# Nanobody substitutions against a Nocardioides SCP2 domain-containing protein

An arginine on a target loop was the most distinctive residue of this site, met in the starting model by both acidic side chains and backbone from the nanobody's CDR3. Beside it lay largely hydrophobic strands and a helix bearing aspartates. The target was an SCP2 domain-containing protein from an unclassified Nocardioides, possibly a single domain of the full protein.

Target sequence: MFLTGSDDDDVVSYIGSTIQGTLRDPSYLAAHAAPVGRFRLGLIDPDCVLLVDCGTAEVRVGRRSEPGVTGVVAMAGETALAACRGQVDLRAAVASGQIVVDGAGEVLLDLFAERRLANVG

Starting nanobody: EVQLVESGGGVVQPGRSLRLSCAASGFTIRKYIMHWVRQAPGKGLEWIGNIGRFGSTDYNPSLKSLVTISRDDSTNTLYLQMNSLRAEDTAIYYCAREKFTLYSIYVSIDSLDSWGKGTLVTVSS

The predicted pose of the binder on its target:
């Protein structure tokens, strides 16, 4: 991850881009059932809600009370960042309460796909 | 120390517009969801709306056509623009900072951890 003058907006954008990148990745889509649903990802520190729309393959900043979501995931921003980097055992994190999942939120967890470090060298 | 100080209240005539300010110190307001809430005399708190880290806003549907929330990141100041003021808009107006917890996100409730002391707006002919 490239961080010059690091701030919370860069962290939020990286997490959102990672998830959106997975939704749009042909290799992921060839290997998995197409994800369905709309999900609220709540980040704590930095505090932000991301709306993940699998139908449009879009991730955007959302409202906390977004209508029509089929699942909710909440975690610390640090945890989400580590998950994007493949550094979190997601099942263990849910079992320990580090990650909170409601409804069909496990679909969103599957979108924290493998890191892209191999592509940058 | 987190502090929020509202200003710009006073006596205004019906039909006029008024802009309230909320000066924040001890934190960077654009990094948090910021809210405006009001309390009319003898009544409960009424949520007006909020503005999030990337500038997206959400409003109480009954007030949406009358209010606009904005922020100036360079002065760390939150604003509430109110138009077409009515006597029923007489209230103490508060700004507040939301701080997320896992519980508040899970149950989808506001967790407002810091409040200003309020500014009084009186709409009177």
């Amino acid at each position: 991850m490239f961080l010059t003058g690091s701030d919370d907006d860069d962290v939020v954008s990286y997490i959102g881009s990672t998830i959106q990148g997975t939704l749009r990745d042909p290799s992921y889509l060839a290997a998995h059932a197409a994800p369905v649903g709309r999900f609220r990802l709540g980040l704590i520190d930095p505090d932000c809600v991301l709306l993940v729309d699998c139908g449009t393959a879009e991730v955007r900043v959302g409202r906390r009370s977004e209508p029509g979501v089929t699942g909710v995931v909440a975690m610390a921003g640090e945890t989400a960042l580590a998950a994007c980097r493949g550094q979190v055992d997601l099942r263990a994190a849910v079992a320990s309460g580090q990650i909170v999942v409601d409804g069909a939120g496990e679909v969103l967890l599957d979108l924290f796909a493998e890191r892209r470090l191999a592509n940058v060298g | 120390e987190v502090q929020l100080v509202e200003s710009g209240g006073g006596v205004v005539q019906p039909g006029r517009s008024l802009r309230l300010s909320c000066a924040a110190s001890g934190f960077t307001i654009r990094k948090y969801i910021m809210h405006w809430v009001r309390q009319a005399p003898g009544k409960g708190l009424e949520w007006i709306g909020n503005i999030g880290r990337f500038g997206s806003t959400d409003y109480n549907p009954s007030l949406k056509s009358l209010v606009t929330i904005s922020r100036d990141d360079s002065t760390n100041t939150l604003y509430l623009q109110m138009n077409s003021l009515r006597a029923e808009d007489t209230a103490i107006y508060y700004c507040a900072r939301e701080k997320f917890t896992l519980y508040s996100i899970y149950v989808s409730i506001d967790s407002l951890d810091s409040w200003g002391k309020g500014t009084l707006v009186t709409v009177s002919s």

Every structure and outcome here was predicted by computer, and no binding was measured. Residues are numbered sequentially along each chain, without an antibody numbering scheme, and all substitutions were in the binder.

## The CDRs against the target's helix, loops and strands

Trial 1, T101→N in CDR3, left predicted affinity about the same. Threonine and asparagine, both small and polar, only grazed target I44. The starting design remained the running best.

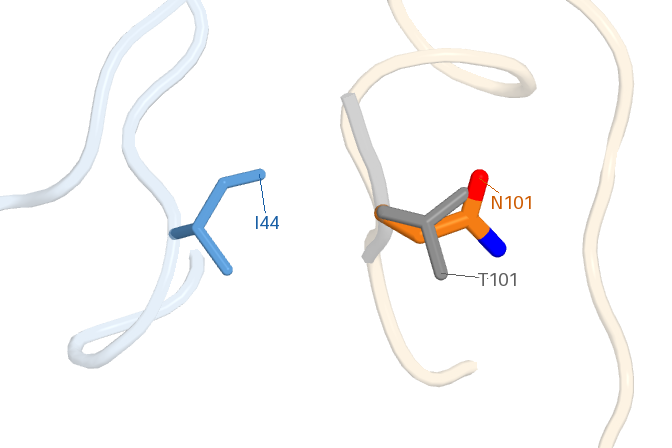
T101→N beside target I44, with the old side chain in gray, the new one in orange and the target in blue. Only one of the repeated predictions is pictured each time, with dashes for its possible hydrogen bonds; the description keeps to bonds found in a majority of the models.

Trial 2 combined K31→G in CDR1 with R53→M and D58→Y in CDR2, and underperformed the starting design by a wide margin in silico. Binder K31 had only brushed target D8 and D47, but binder R53 had formed a salt bridge with target D9 and a hydrogen bond to the backbone of target D47. Binder D58 had paired with target R63. The variant could not be placed reliably on the target. Lost charge pairing was a plausible cause, though no single substitution could be blamed.

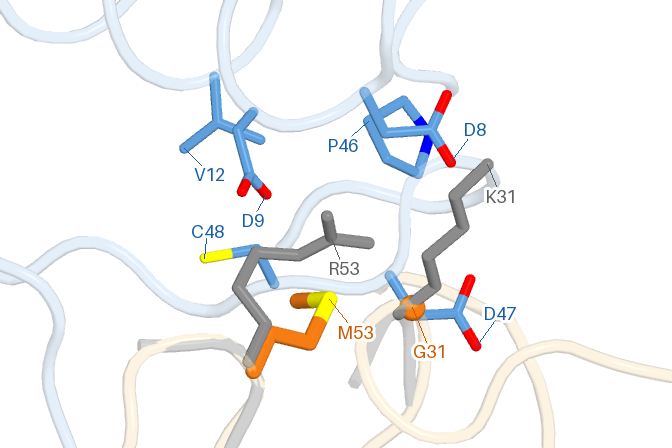
R53→M and K31→G near target D8, D9 and D47, with the variant laid onto the earlier design's pose.

Trial 3, S56→I in CDR2, gave a predicted gain. Serine had scarcely reached target V61, whereas isoleucine rested against target V61 and R63. Binder I33 and E98 also settled against target R64. The larger side chain probably filled space that serine had left open, and this variant became the running best.

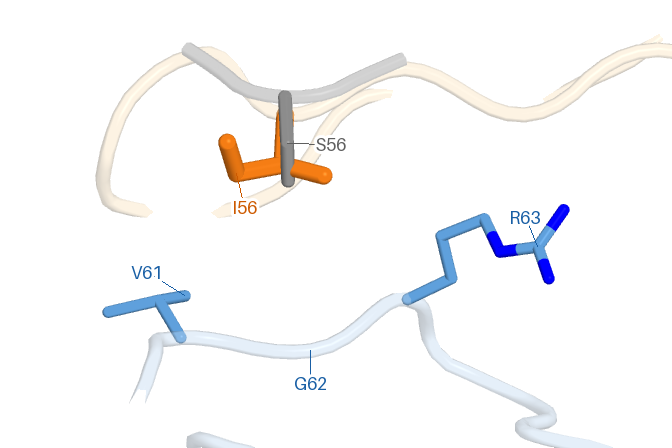
S56→I with target V61, G62 and R63.

In trial 4, I105→G in CDR3 brought a large predicted loss. The isoleucine had lain across target strand residues G42, I44 and A74, with its backbone hydrogen-bonded to target R40. No dependable complex emerged with glycine, which presumably removed that hydrophobic cover and loosened the loop.

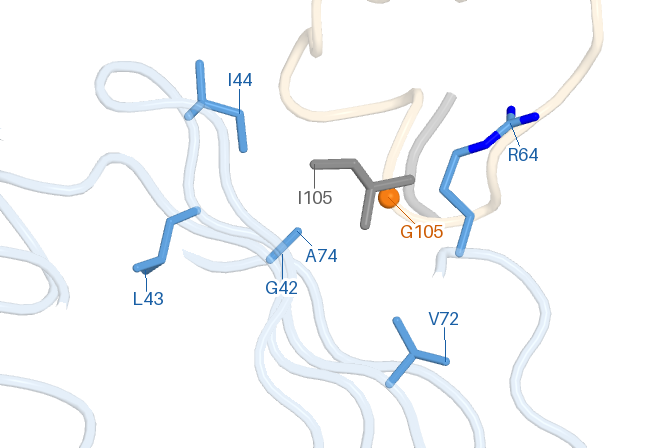
I105→G facing target G42, I44, V72 and A74.

Predicted affinity was far lower after D58→W in CDR2, the substitution of trial 5. The aspartate had lain against target R63 and formed a salt bridge with it, while the variant's position on the target was uncertain. Both aromatic replacements here, this one and the tyrosine within trial 2, traded a small acid for a bulky neutral ring, so either charge or size could have mattered.

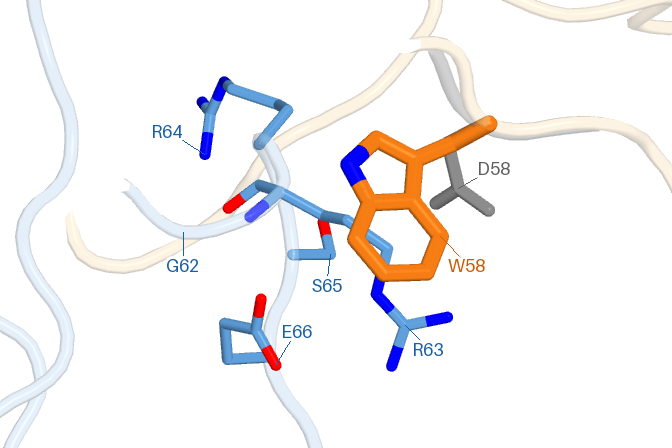
D58→W beside target R63, R64 and S65, with the variant superposed on the earlier design's pose.

Trial 6 tested N50→F in CDR2, which heavily underperformed the running best in silico. Asparagine had made only a glancing contact with target R64, yet the variant had no trustworthy binding arrangement. Losing so slight a contact hardly explained the result, and there may have been no room for a ring.

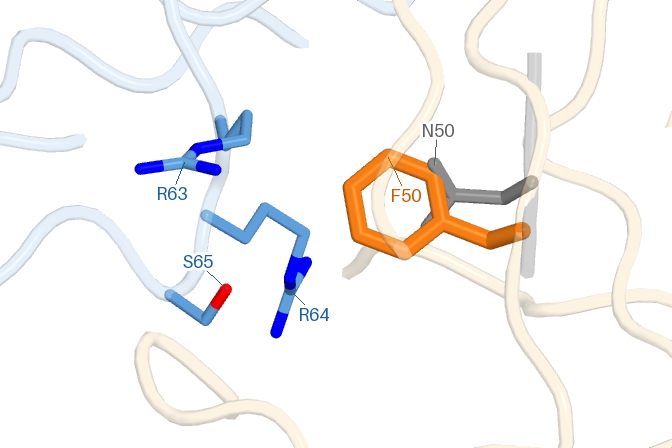
N50→F near target R63, R64 and S65.

## CDR3 along the strands and CDR1 at the helix

Trial 7, S108→Q in CDR3, was neutral in silico. Serine had skimmed target R40, R64 and S65, and the longer glutamine lay against target R40 and hydrogen-bonded to it. The cost of ordering and desolvating a flexible polar side chain may have offset the new bond. The substitution was not kept.

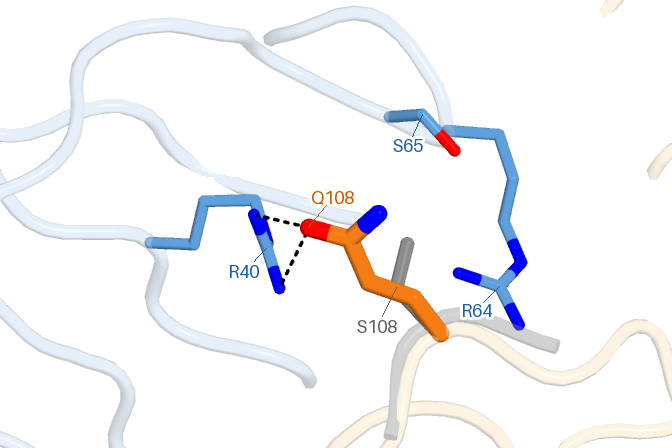
S108→Q with target R40, R64 and S65.

Trial 8, T101→I in CDR3, produced a predicted loss. Like threonine and asparagine, isoleucine made only marginal contact with target I44, but elsewhere the salt bridge between binder D110 and target R64 disappeared. Since asparagine had been tolerated, a polar residue here may have helped to hold the loop's shape.

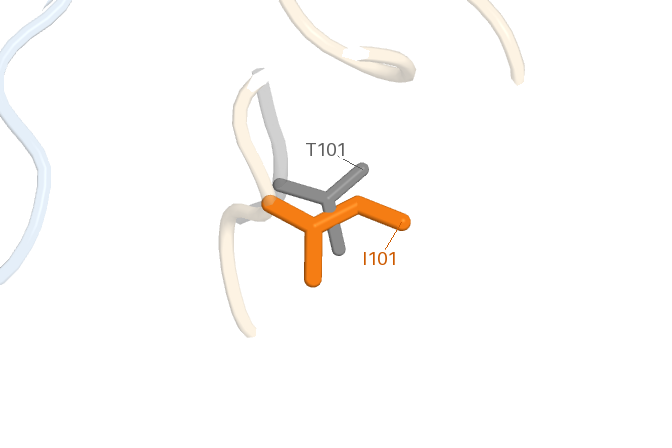
T101→I, with no target residue close enough to be drawn.

With R30→N in CDR1, trial 9 had lower predicted affinity than the running best. Arginine had formed a salt bridge with D9 on the target helix, and the shorter, neutral asparagine found no lasting partner. A new contact between binder F54 and target L3 apparently did not compensate.

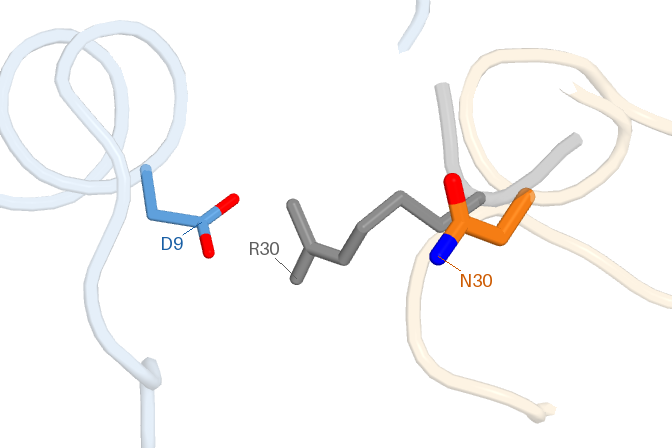
R30→N opposite target D9.

Trial 10 introduced F100→R in CDR3, and the predicted loss was large. Phenylalanine had nestled against target D47, C48, V49 and R64, with a hydrogen bond from its backbone to target D47. The variant could not be positioned with confidence. Arginine probably replaced the ring's nonpolar surface poorly, and it would have brought positive charge close to target R64.

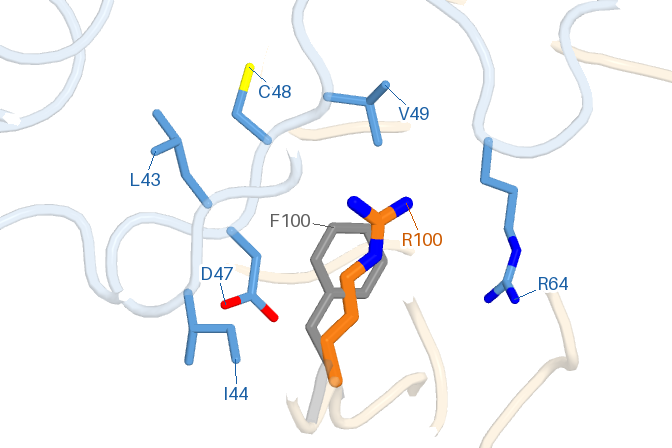
F100→R among target D47, C48, V49 and R64.

Trial 11, I105→K in CDR3, greatly underperformed in silico. Where isoleucine had covered target G42, I44 and A74, lysine yielded no reliable complex. Together with the glycine result, this suggested that the position needed a hydrophobic side chain, and that a long one with a charged tip was no substitute.

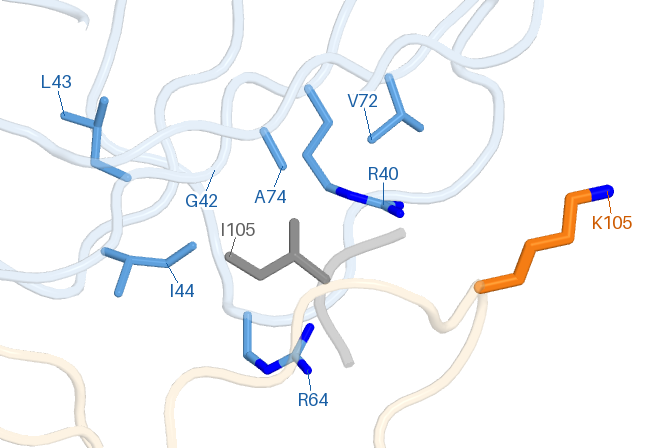
I105→K near target R40, G42, I44 and A74, with the variant laid onto the earlier design's pose.

In trial 12, L102→P in CDR3 sharply lowered predicted affinity. Leucine had sat on the nonpolar patch of target I44, A74, M75 and V100, and the variant's placement was unresolved. Proline has less reach and restricts the backbone, and either effect could have upset the loop's fit. The running best still carried only S56→I.

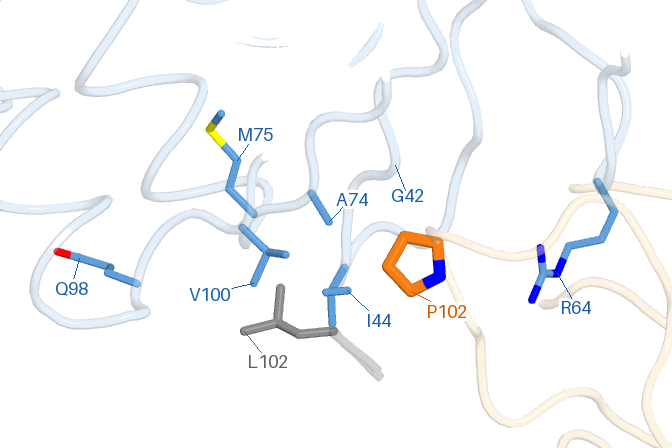
L102→P by target I44, A74, M75 and V100, with the variant overlaid on the earlier design's pose.

## The target's V72 and V100 patch and the surroundings of its R64

Trial 13 combined Y106→W, S108→T and I109→F in CDR3, and outperformed the running best in silico. Tryptophan kept tyrosine's contacts with target V100 and D102 and extended to target V72. Binder T108, much like the serine, only brushed target R64 and S65. Binder F109 had no persistent contact, whereas the backbone of I109 had hydrogen-bonded to target R64.

Nearby, target I44 came against binder F100 and parted from binder L102 and I105. The salt bridge from binder D110 to target R64 was also lost, so its disappearance did not always accompany a predicted loss. The broader ring at 106 was a plausible source of the gain, but it was not tested alone. All three substitutions were carried forward.

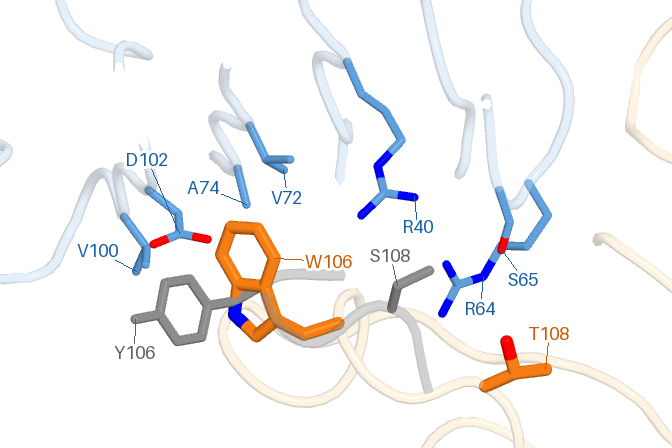
Y106→W and S108→T with target R64, S65, V72, V100 and D102.

Trial 14, the reversion T108→S, performed on a par with the running best in silico. Threonine had lightly touched target R64 and S65, and serine grazed only the arginine. This implied that the preceding gain came from binder W106, F109 or both. Threonine stayed in the running best.

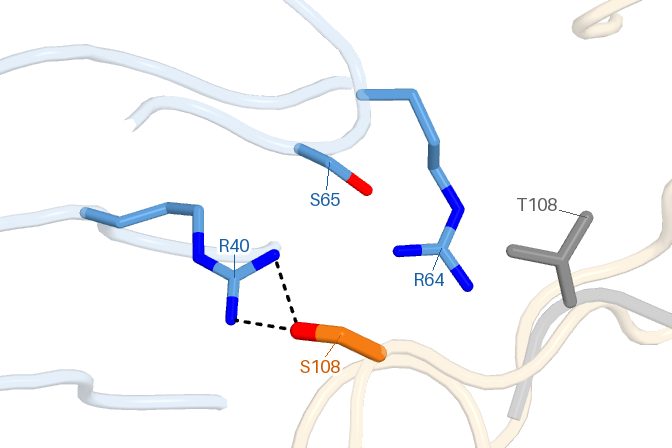
T108→S near target R40, R64 and S65, with the old binder laid onto the new pose.

Trial 15, I33→F in CDR1, raised predicted affinity. Isoleucine had leaned on target R64, and phenylalanine kept that contact while reaching target C48 and V49. Binder I105 gained contact with target R40 and V49, as did binder W106 with target A74. In exchange, binder R53 lost its hydrogen bond to the backbone of target D47, and binder F100 parted from target C48. The ring seemed to fill the space beside the target arginine more completely, and the variant became the running best.

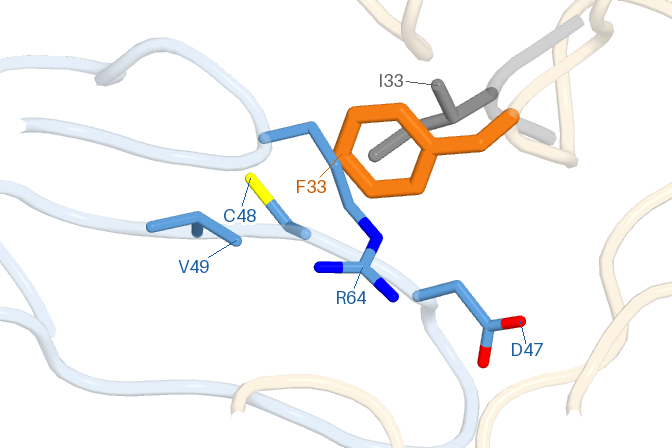
I33→F with target D47, C48, V49 and R64.

## CDR2 at target V61 and the neighbouring CDR3

Trial 16, I56→E in CDR2, made no appreciable difference to predicted affinity. Glutamate kept the contact with target V61 but lost the one with target R63, forming no salt bridge despite its charge. Binder I105 also lost its packing against target R40 and V49. Across serine, isoleucine and glutamate, reaching target V61 appeared to matter more than being hydrophobic. Isoleucine was retained.

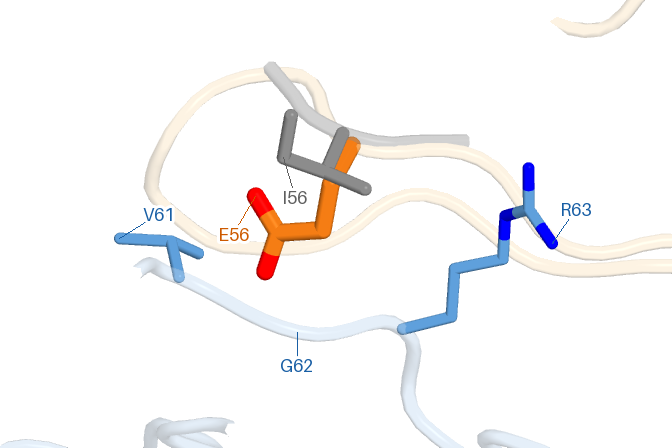
I56→E beside target V61, G62 and R63.

Trial 17 joined F54→N in CDR2 to F100→W and W106→Y in CDR3, for a large predicted loss. Binder F54 had spanned target D9, V12, C48 and V61, of which asparagine kept only V61. Tryptophan at 100 added target G42 and C48 but lacked the backbone hydrogen bond to target D47. Tyrosine at 106 held on to target V72 and D102, including the hydrogen bond to the latter, while giving up target A74 and V100.

The rest of CDR3 shifted too. Binder L102 gained target I44 and Q98, binder Y103 left target V100, and binder I105 moved its packing there from target R40 and V49. Reduced aromatic coverage at 54 and 106 may have contributed, but the three effects could not be separated.

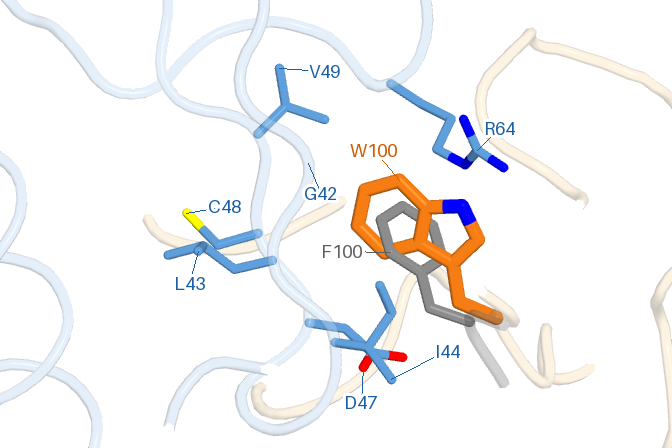
F100→W among target G42, I44, D47, C48, V49 and R64.

Trial 18 combined F54→N in CDR2 with E98→Y and F100→N in CDR3, and underperformed severely in silico. Binder E98 had formed a salt bridge with target R64, binder F100 had covered target I44, D47, V49 and R64, and binder F54 had reached from the target helix to its strands. No credible complex was obtained. Removing both rings and the acid probably stripped away too much of the interface, although each one's share was unknown.

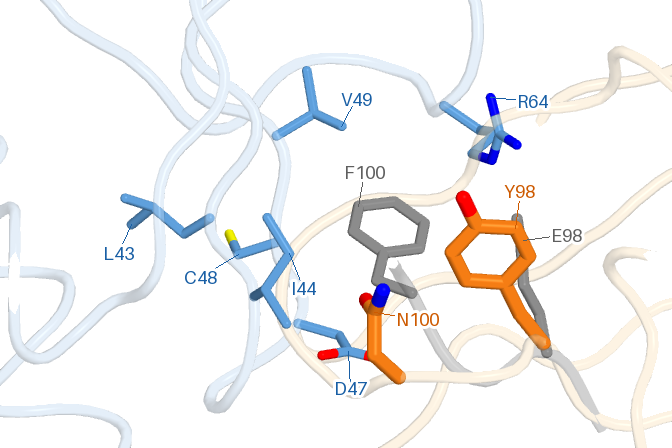
F100→N and E98→Y near target I44, D47, V49 and R64, with the variant laid onto the earlier design's pose.

## The whole interface

The best design overall came from trial 15 and carried I33→F, S56→I, Y106→W, S108→T and I109→F. It far outperformed the starting nanobody in silico, and its interface was predicted with confidence.

Final nanobody: EVQLVESGGGVVQPGRSLRLSCAASGFTIRKYFMHWVRQAPGKGLEWIGNIGRFGITDYNPSLKSLVTISRDDSTNTLYLQMNSLRAEDTAIYYCAREKFTLYSIWVTFDSLDSWGKGTLVTVSS

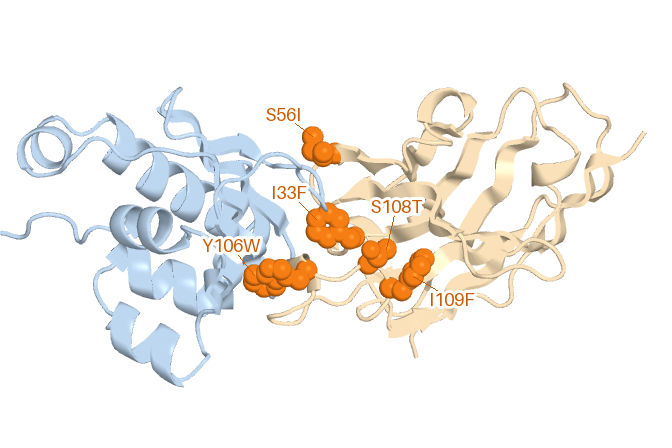
The final complex, with the target in pale blue, the binder in pale orange and the side chains that differ from the start as orange spheres.

The predictions favored a binder that covered the target's strands with hydrophobic and aromatic side chains. In CDR3 this meant phenylalanine at 100, leucine at 102 and isoleucine at 105, joined by phenylalanine at CDR1 position 33 and a side chain at CDR2 position 56 long enough to reach target V61. Binder F54 and W106 also made broad contacts, although they were varied only in combinations.

Around that core, the predictions favored complementary charges: binder R30 and R53 toward the target's acidic helix, binder D58 beside target R63, and binder E98 against target R64. Of these, only R30 and D58 were tested singly, and in the final model D58 lay against target R63 and hydrogen-bonded to the backbone of target S65 without its earlier salt bridge. Binder position 108 accepted each polar residue tried, and 101 did best when small and polar.

The binder changes to avoid, by these predictions, were positive charge at 100 or 105, glycine at 105, proline at 102, isoleucine at 101, loss of the arginine at 30, and bulky rings at 50 or 58.